Shaping a nanobody against a halobacterial sugar phosphate isomerase/epimerase

The target, the enzyme or possibly one domain of it: MHTAIQLYTIRALERPLPELLEAVADTSLDGVEFAGLEGSDPAEVAATLERTGLEAVAAHAQREELEEDAEALTQTYATLGCDRIVLSWLDPEAFATHEAVEATADLLAGLGERVADAGGSFAYHNHDQEFTTLESGRDAFDVLFEHLEGEPVDIQLDAGWAVAAGRDPTALLERYGDRIDLLHLKDVDGDEPCGLGDGDLPLEACVDAARAADVEWLIYEYDNPADPAGALERDSAVMASLLE

The starting binder, a 126-residue nanobody: QVQLVESGGGPVEAGGSLRLSCAASGRTLRFYFLAWFRQAPGKEREFLSVLNWGGGSTSIADSVKGRFTMSRDPAKITVYLQMNGLKPEDTAVYYCAAIELFGGSRIYRADAYDDWGQGTQVTVSS

The two are predicted to dock like this:
Amino acid sequence: MHTAIQLYTIRALERPLPELLEAVADTSLDGVEFAGLEGSDPAEVAATLERTGLEAVAAHAQREELEEDAEALTQTYATLGCDRIVLSWLDPEAFATHEAVEATADLLAGLGERVADAGGSFAYHNHDQEFTTLESGRDAFDVLFEHLEGEPVDIQLDAGWAVAAGRDPTALLERYGDRIDLLHLKDVDGDEPCGLGDGDLPLEACVDAARAADVEWLIYEYDNPADPAGALERDSAVMASLLE
Amino acid sequence: QVQLVESGGGPVEAGGSLRLSCAASGRTLRFYFLAWFRQAPGKEREFLSVLNWGGGSTSIADSVKGRFTMSRDPAKITVYLQMNGLKPEDTAVYYCAAIELFGGSRIYRADAYDDWGQGTQVTVSS
Repeated sequence: MHTAIQLYTIRALERPLPELLEAVADTSLDGVEFAGLEGSDPAEVAATLERTGLEAVAAHAQREELEEDAEALTQTYATLGCDRIVLSWLDPEAFATHEAVEATADLLAGLGERVADAGGSFAYHNHDQEFTTLESGRDAFDVLFEHLEGEPVDIQLDAGWAVAAGRDPTALLERYGDRIDLLHLKDVDGDEPCGLGDGDLPLEACVDAARAADVEWLIYEYDNPADPAGALERDSAVMASLLE
Repeated sequence: QVQLVESGGGPVEAGGSLRLSCAASGRTLRFYFLAWFRQAPGKEREFLSVLNWGGGSTSIADSVKGRFTMSRDPAKITVYLQMNGLKPEDTAVYYCAAIELFGGSRIYRADAYDDWGQGTQVTVSS
């Protein structure tokens, strides 16, 4: 397994993307996940990745970007050596009923096909709304991925948001491990993001379950650190220690 | 922090219409939700609508669906609440609020929002 950071974590540094990449390169992390390019020139970003040796693991995108031109988005990230596109958000209404979940499955399957046709791969990233209990008593997450069986849609599991929703991320890794290449390690205290080890996430158990499921990337995310540079330094070291 | 300034409130007759504005500044809003809440006298803040600034999607509370609409103007960095068919029970202070994207269920909860405007009074006469 390799380690990366979701660059959303350090957005409050308010630096150009190449400078954020240099900051990550000073840590033990192997790669980055993008939260958009922030108006940066893709050629400059690619040159910075080459210089630092960081891998471009994946890119988060919003629904509207993908609906507008999933092919162009996929092609742009391909110039960075990044072929994994991740839809990072759907509104809670997408998971409110069985009918909504079926429509959501159709949406995701269609986006996944467009990304695959452009040479990429596609995953969906959960928050807590995906774990809505439907009228049948089933989680919307389980119904969604049942409908997506055989479709070109992988799972990027966010273990922290699963915990915030009252779900066991290790059980999810056991059940869905064949569809999970990318795991977000996010710690939470209740539903509040925090530094790794400061919350309720069973860190070592998640890493053990990820290893057993052949997860390729552990991706650190902390949504709102008061000290982004300090969080990067501290939690990159925690990430390295978890792999030992 | 996001700075938020509401305007457009005031007295209106029952059945009438108002458009509230909320001008935002201080930060790039790419990862923000902007929401409208209202607070009637003696009541807690009630969620009305929320807009994903980066993507443009909106949600509207069932209590006002069909009467209220939320929209944005990216050039003015402003969101609007168009209120039609106003009733005396719509009398309240209307607030604009902002939260960064990081928890789906949080976008409906007033206690999750970090940045608030000062509010604008809407008074609907019978």

The target site spans helices and loops, mixing aromatic residues (Tyr8, Trp89, Trp161) with acidic ones (including Glu38, Asp91, Asp128 and Glu192). Numbering runs sequentially along each chain, not by an antibody scheme. All structures and binding effects here are computed, not measured in a laboratory. Each trial alters the template, the best binder so far.

What follows from Phe102Tyr/Gly104Ala in the binder's CDR3? Phe102 packs against the target's Pro193 and Asp223, while Gly104 grazes Trp89 and the loop from His127 to Gln129. Predicted binding is essentially unchanged, and the template stays. Tyr102 hydrogen-bonds to the target's Asn224, and Ala104 bonds through its backbone to Asp128. These small additions seem tolerated together, though their effects could offset each other.

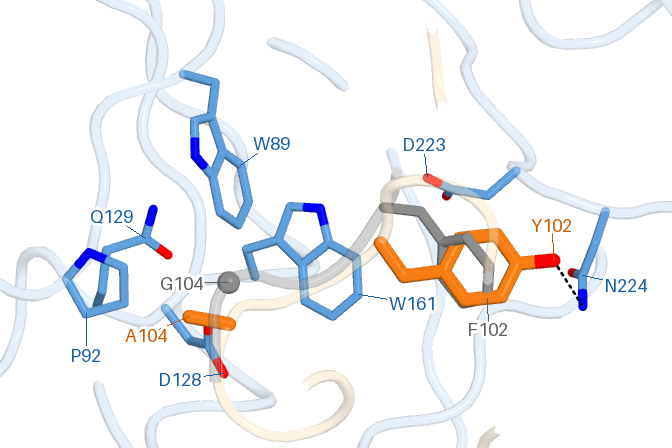
Phe102Tyr/Gly104Ala near the target's Asp128 and Asn224, with old side chains gray, new ones orange and target residues blue. Each close-up shows one of several predicted models, with close polar atoms joined by dashes; the text follows the consensus of the predictions, so the two can differ.

How does Arg106Leu/Ala110Pro, also in CDR3, fare? Arg106 forms a salt bridge with the target's Glu192, and Ala110 has no steady contact. The pair is predicted to strengthen binding and joins the template. Leu106 only brushes the target's Asp191, Pro110 makes no lasting contact, and the binder's Phe102 gains a backbone hydrogen bond to His127. Proline may stiffen the loop, but neither substitution can be credited alone.

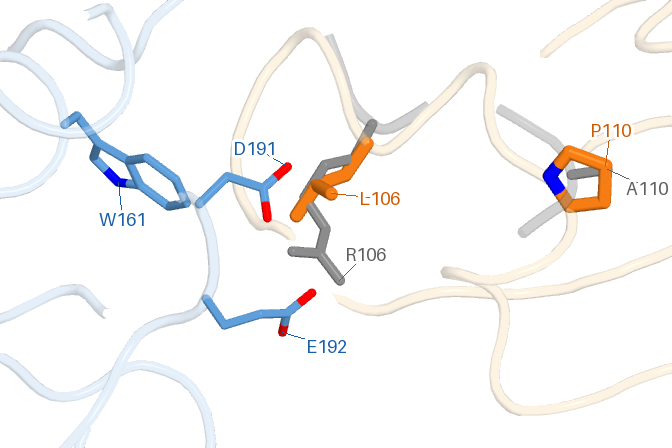
Arg106Leu/Ala110Pro with the target's Trp161, Asp191 and Glu192.

What happens with Gly55His/Gly104His? Gly55, in CDR2, lightly touches the target's Gln62 and Glu64, while the backbone of Gly104 now bonds to Asp128 and Gln129. The prediction is much weaker binding, so both glycines stay. No reliable pose emerges. A ring may crowd either position, but the two effects cannot be separated.

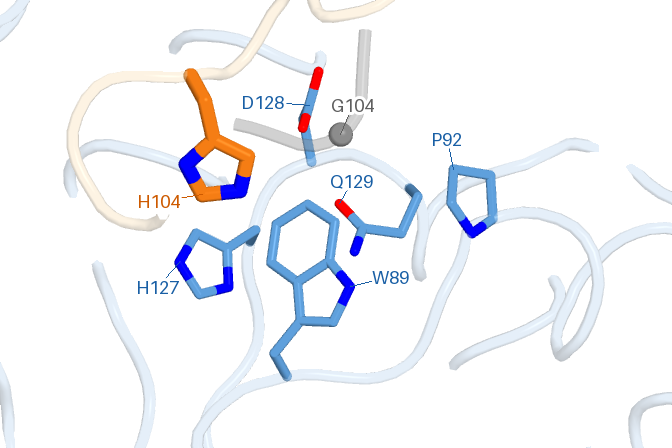
Gly104His, laid onto the template's pose, near the target's Trp89, His127 and Asp128.

What does Gly103Arg do in CDR3? Gly103 only skims the target's Trp89, Trp161 and His127 to Gln129. This substitution is predicted to strengthen binding greatly and is carried forward. Arg103 forms a salt bridge with the target's Glu192, left unpaired when Arg106 was replaced. The binder's Phe102 also gains packing and a backbone bond with Tyr8, although some polar contacts elsewhere disappear. A long, positive side chain probably suits this position because it can reach the carboxylate.

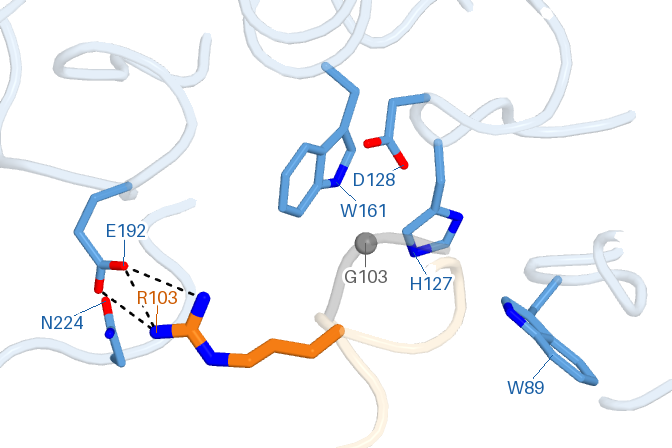
Gly103Arg with the target's Trp161, Glu192 and Asn224.

What is the effect of Gly104Arg, one position along? In the current template, Gly104 makes a backbone hydrogen bond to the target's Trp89. Modelled binding weakens sharply, and the template is kept. The variant has no dependable pose, so the cause is uncertain, but there may be no room for arginine.

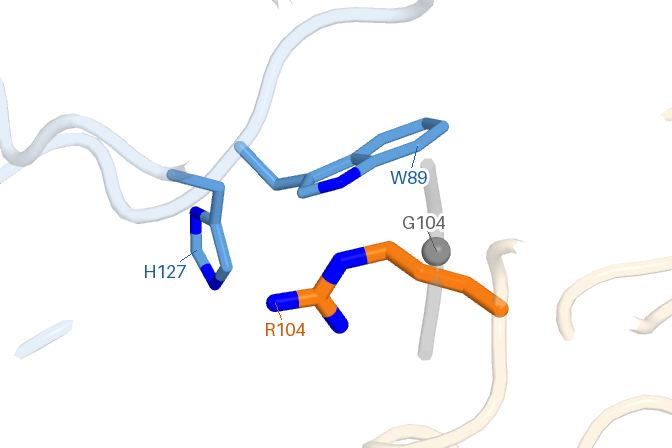
Gly104Arg beside the target's Trp89 and His127.

And Gly104Asp, which replaces the same glycine bonded to the target's Trp89? It is predicted to weaken binding greatly and is dropped. Asp104 still hydrogen-bonds to Trp89, but contacts shift elsewhere, and the binder's Phe102 loses its backbone bond to Tyr8. Since opposite charges both fare poorly while alanine seemed tolerated earlier, size or backbone shape is the likelier constraint.

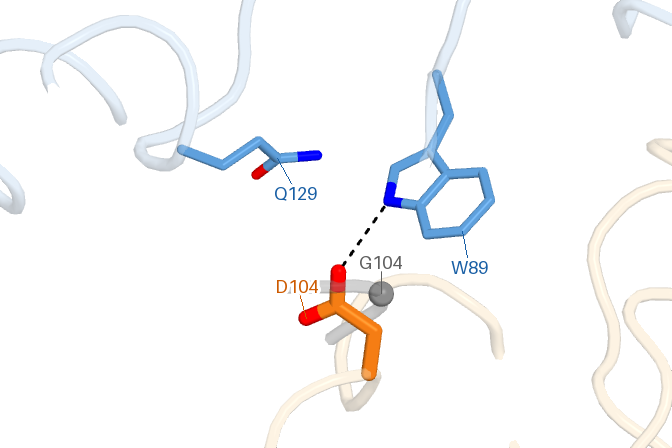
Gly104Asp beside the target's Trp89 and Gln129.

What comes of Gly55Arg in CDR2, where glycine just reaches the target's Gln62 and Glu64? Binding is predicted to weaken considerably, so the template stands. Arg55 packs against Gln62 and forms a salt bridge with Glu65, while the binder's Phe31 loses its packing on the target's Ala35. Accommodating the long side chain may disturb the fit by more than the charge pair repays.

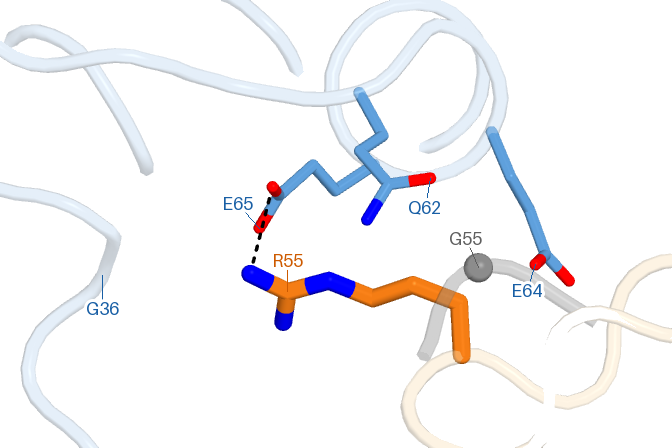
Gly55Arg among the target's Gln62, Glu64 and Glu65.

How does Gly55Ala compare, at the same light contact with the target's Gln62 and Glu64? Predicted binding hardly moves, and glycine is retained. Ala55 rests against Glu64. A methyl group apparently fits but adds little.

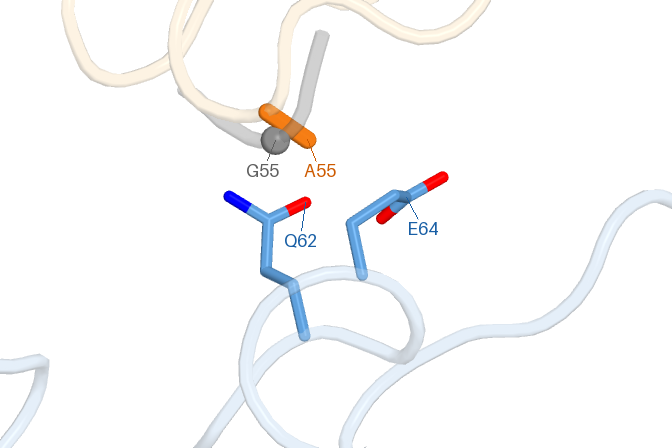
Gly55Ala next to the target's Gln62 and Glu64.

What about Leu101Phe in CDR3? Leu101 has only glancing contact with the target's Tyr8 and Gln62. The substitution is predicted to strengthen binding and enters the template. Phe101 packs against both Tyr8 and Trp89, suggesting that a flat ring fills the space by these aromatics better than branched leucine does.

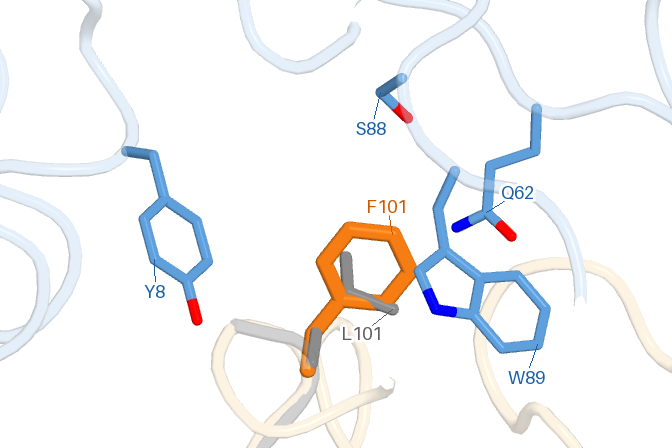
Leu101Phe with the target's Tyr8, Gln62 and Trp89.

Where does Phe102Tyr/Arg103Tyr lead? Phe102 bonds through its backbone to the target's Tyr8 and packs against Tyr8, Trp161, Pro193, Asp223 and Asn224, while Arg103 pairs with Glu192. A large loss of binding is predicted, and neither is adopted. Tyr102 keeps that packing and adds a hydrogen bond to Asn224, whereas Tyr103 offers Glu192 only a hydrogen bond. Because Tyr102 seemed tolerated before, the lost salt bridge is the likelier cause, though this trial does not isolate it.

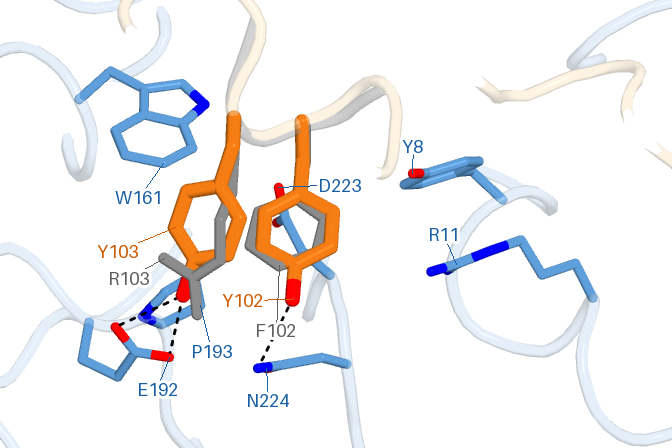
Phe102Tyr/Arg103Tyr near the target's Tyr8, Glu192 and Asn224.

What results from Arg30Tyr/Tyr108Ser? Arg30, in CDR1, forms a salt bridge with the target's Glu38 and bonds to the backbone of Ala35. Tyr108, in CDR3, hydrogen-bonds to Asp91 and lies against Asp91, Pro92 and Glu93. The pair is predicted to weaken binding markedly and is set aside. Tyr30 bonds to the target's Glu65 instead, Ser108 has no steady partner, and the binder's Gly104 and Ile107 lose their contacts with Trp89. Losing either the charge or the ring could be responsible.

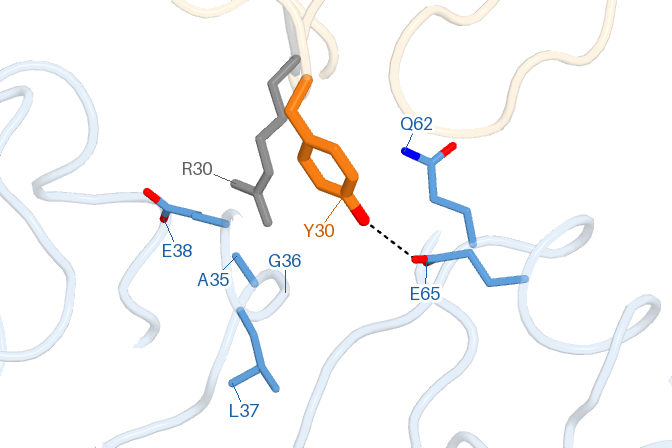
Arg30Tyr near the target's Ala35, Glu38 and Glu65.

How does the binder respond to Ser59Met/Glu100Tyr? Ser59, in CDR2, grazes the target's Asp91, and Glu100, in CDR3, forms a salt bridge with Arg11. Computed binding is far weaker, leaving the template as it is. The binder adopts a different pose, with Met59 making no steady contact and Tyr100 lying against the target's Ala35 and Glu38. The Arg11 pairing may help fix the orientation, although methionine could share the blame.

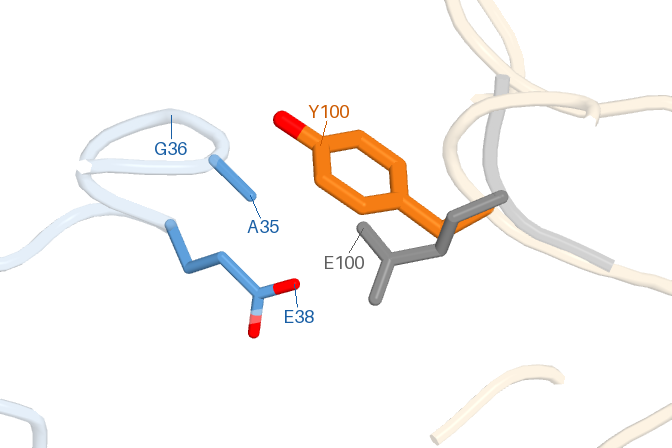
Glu100Tyr near the target's Ala35, Gly36 and Glu38, with the old binder laid onto the new pose.

What does Phe102Trp/Ile107Tyr bring to CDR3? Phe102 sits among the target's Tyr8, Trp161 and Pro193, and Ile107 packs against Trp89. The two are predicted to weaken binding substantially and are discarded. Trp102 keeps the old contacts, but Tyr107 trades Trp89 for Asp91 and Pro92. The binder's Tyr108 loses Asp91, and Gly104 loses its bond to Trp89. Tyr107 may be displacing its neighbor, though strain from the larger tryptophan is also possible.

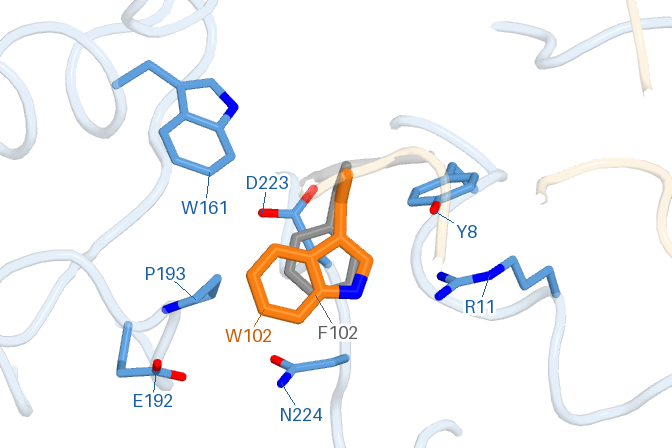
Phe102Trp among the target's Tyr8, Trp161 and Pro193.

What happens under Asn52Ser/Phe102Gln? Asn52, in CDR2, hydrogen-bonds to the target's Gln62, and Phe102 packs against Tyr8, Trp161 and their neighbors. Predicted binding falls steeply, so the template is unchanged. The model finds no trustworthy pose. Serine may be too short to reach Gln62, and glutamine lacks a ring for packing, but their shares are unknown.

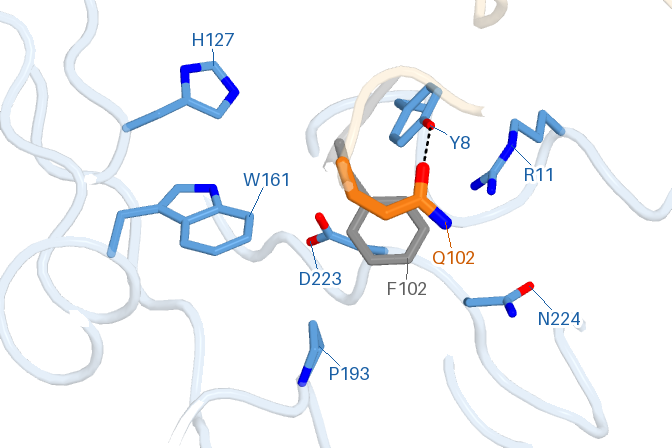
Phe102Gln with the target's Tyr8, Trp161 and Pro193.

What does Ser105Thr do in CDR3, where serine hydrogen-bonds to the target's Asp128 and packs against Gln129? It is predicted to weaken binding greatly, and serine stays. Thr105 keeps both contacts and adds more with Asp128, while the binder's Phe102 loses its backbone bond to Tyr8, and Arg30 and Ser57 lose some packing. The branched side chain may nudge the loop, but the contacts do not readily explain so large a loss.

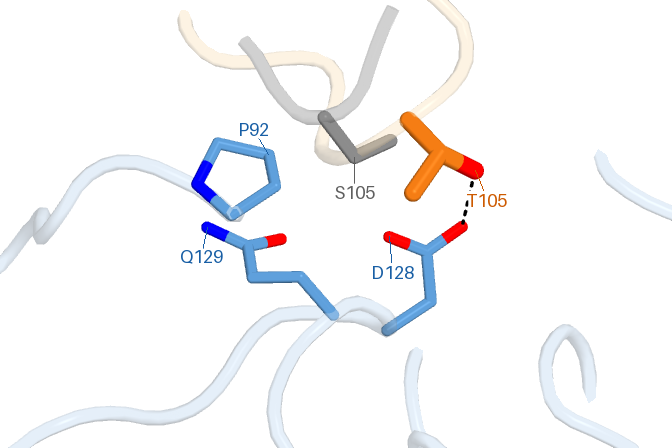
Ser105Thr beside the target's Asp128 and Gln129.

The best design carries Leu101Phe/Gly103Arg/Arg106Leu/Ala110Pro and is predicted to bind far more strongly than the start, with a confidently modelled interface: QVQLVESGGGPVEAGGSLRLSCAASGRTLRFYFLAWFRQAPGKEREFLSVLNWGGGSTSIADSVKGRFTMSRDPAKITVYLQMNGLKPEDTAVYYCAAIEFFRGSLIYRPDAYDDWGQGTQVTVSS

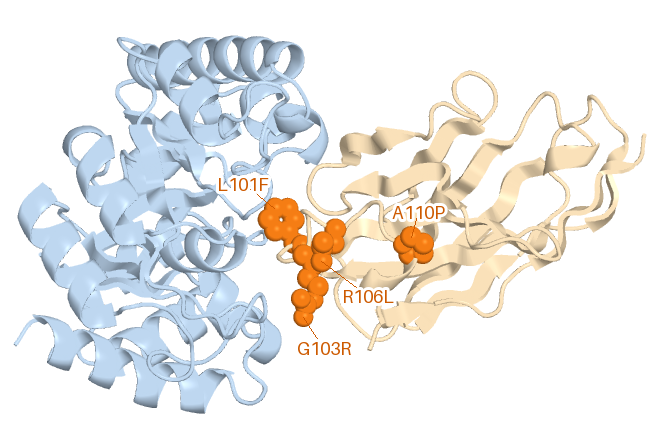
The final complex, with the target pale blue, the binder pale orange and side chains that differ from the start as orange spheres.

Against this target, the predictions favor an interface centered on CDR3, with aromatic packing flanked by charge pairs. The clearest preferences are phenylalanine at binder position 101, against the target's Tyr8 and Trp89, and arginine at 103, reaching Glu192. Leu106 and Pro110 are favored as a pair. Evidence from paired substitutions also supports keeping the binder's Phe102 by Trp161, Ile107 on Trp89, Tyr108 by Asp91, Asn52 by Gln62, and the salt bridges from Arg30 to Glu38 and Glu100 to Arg11. The predictions favor glycine, or at most alanine, at binder positions 55 and 104, and serine over threonine at 105. They disfavor added bulk at these three positions, even when it brings a new salt bridge or hydrogen bond.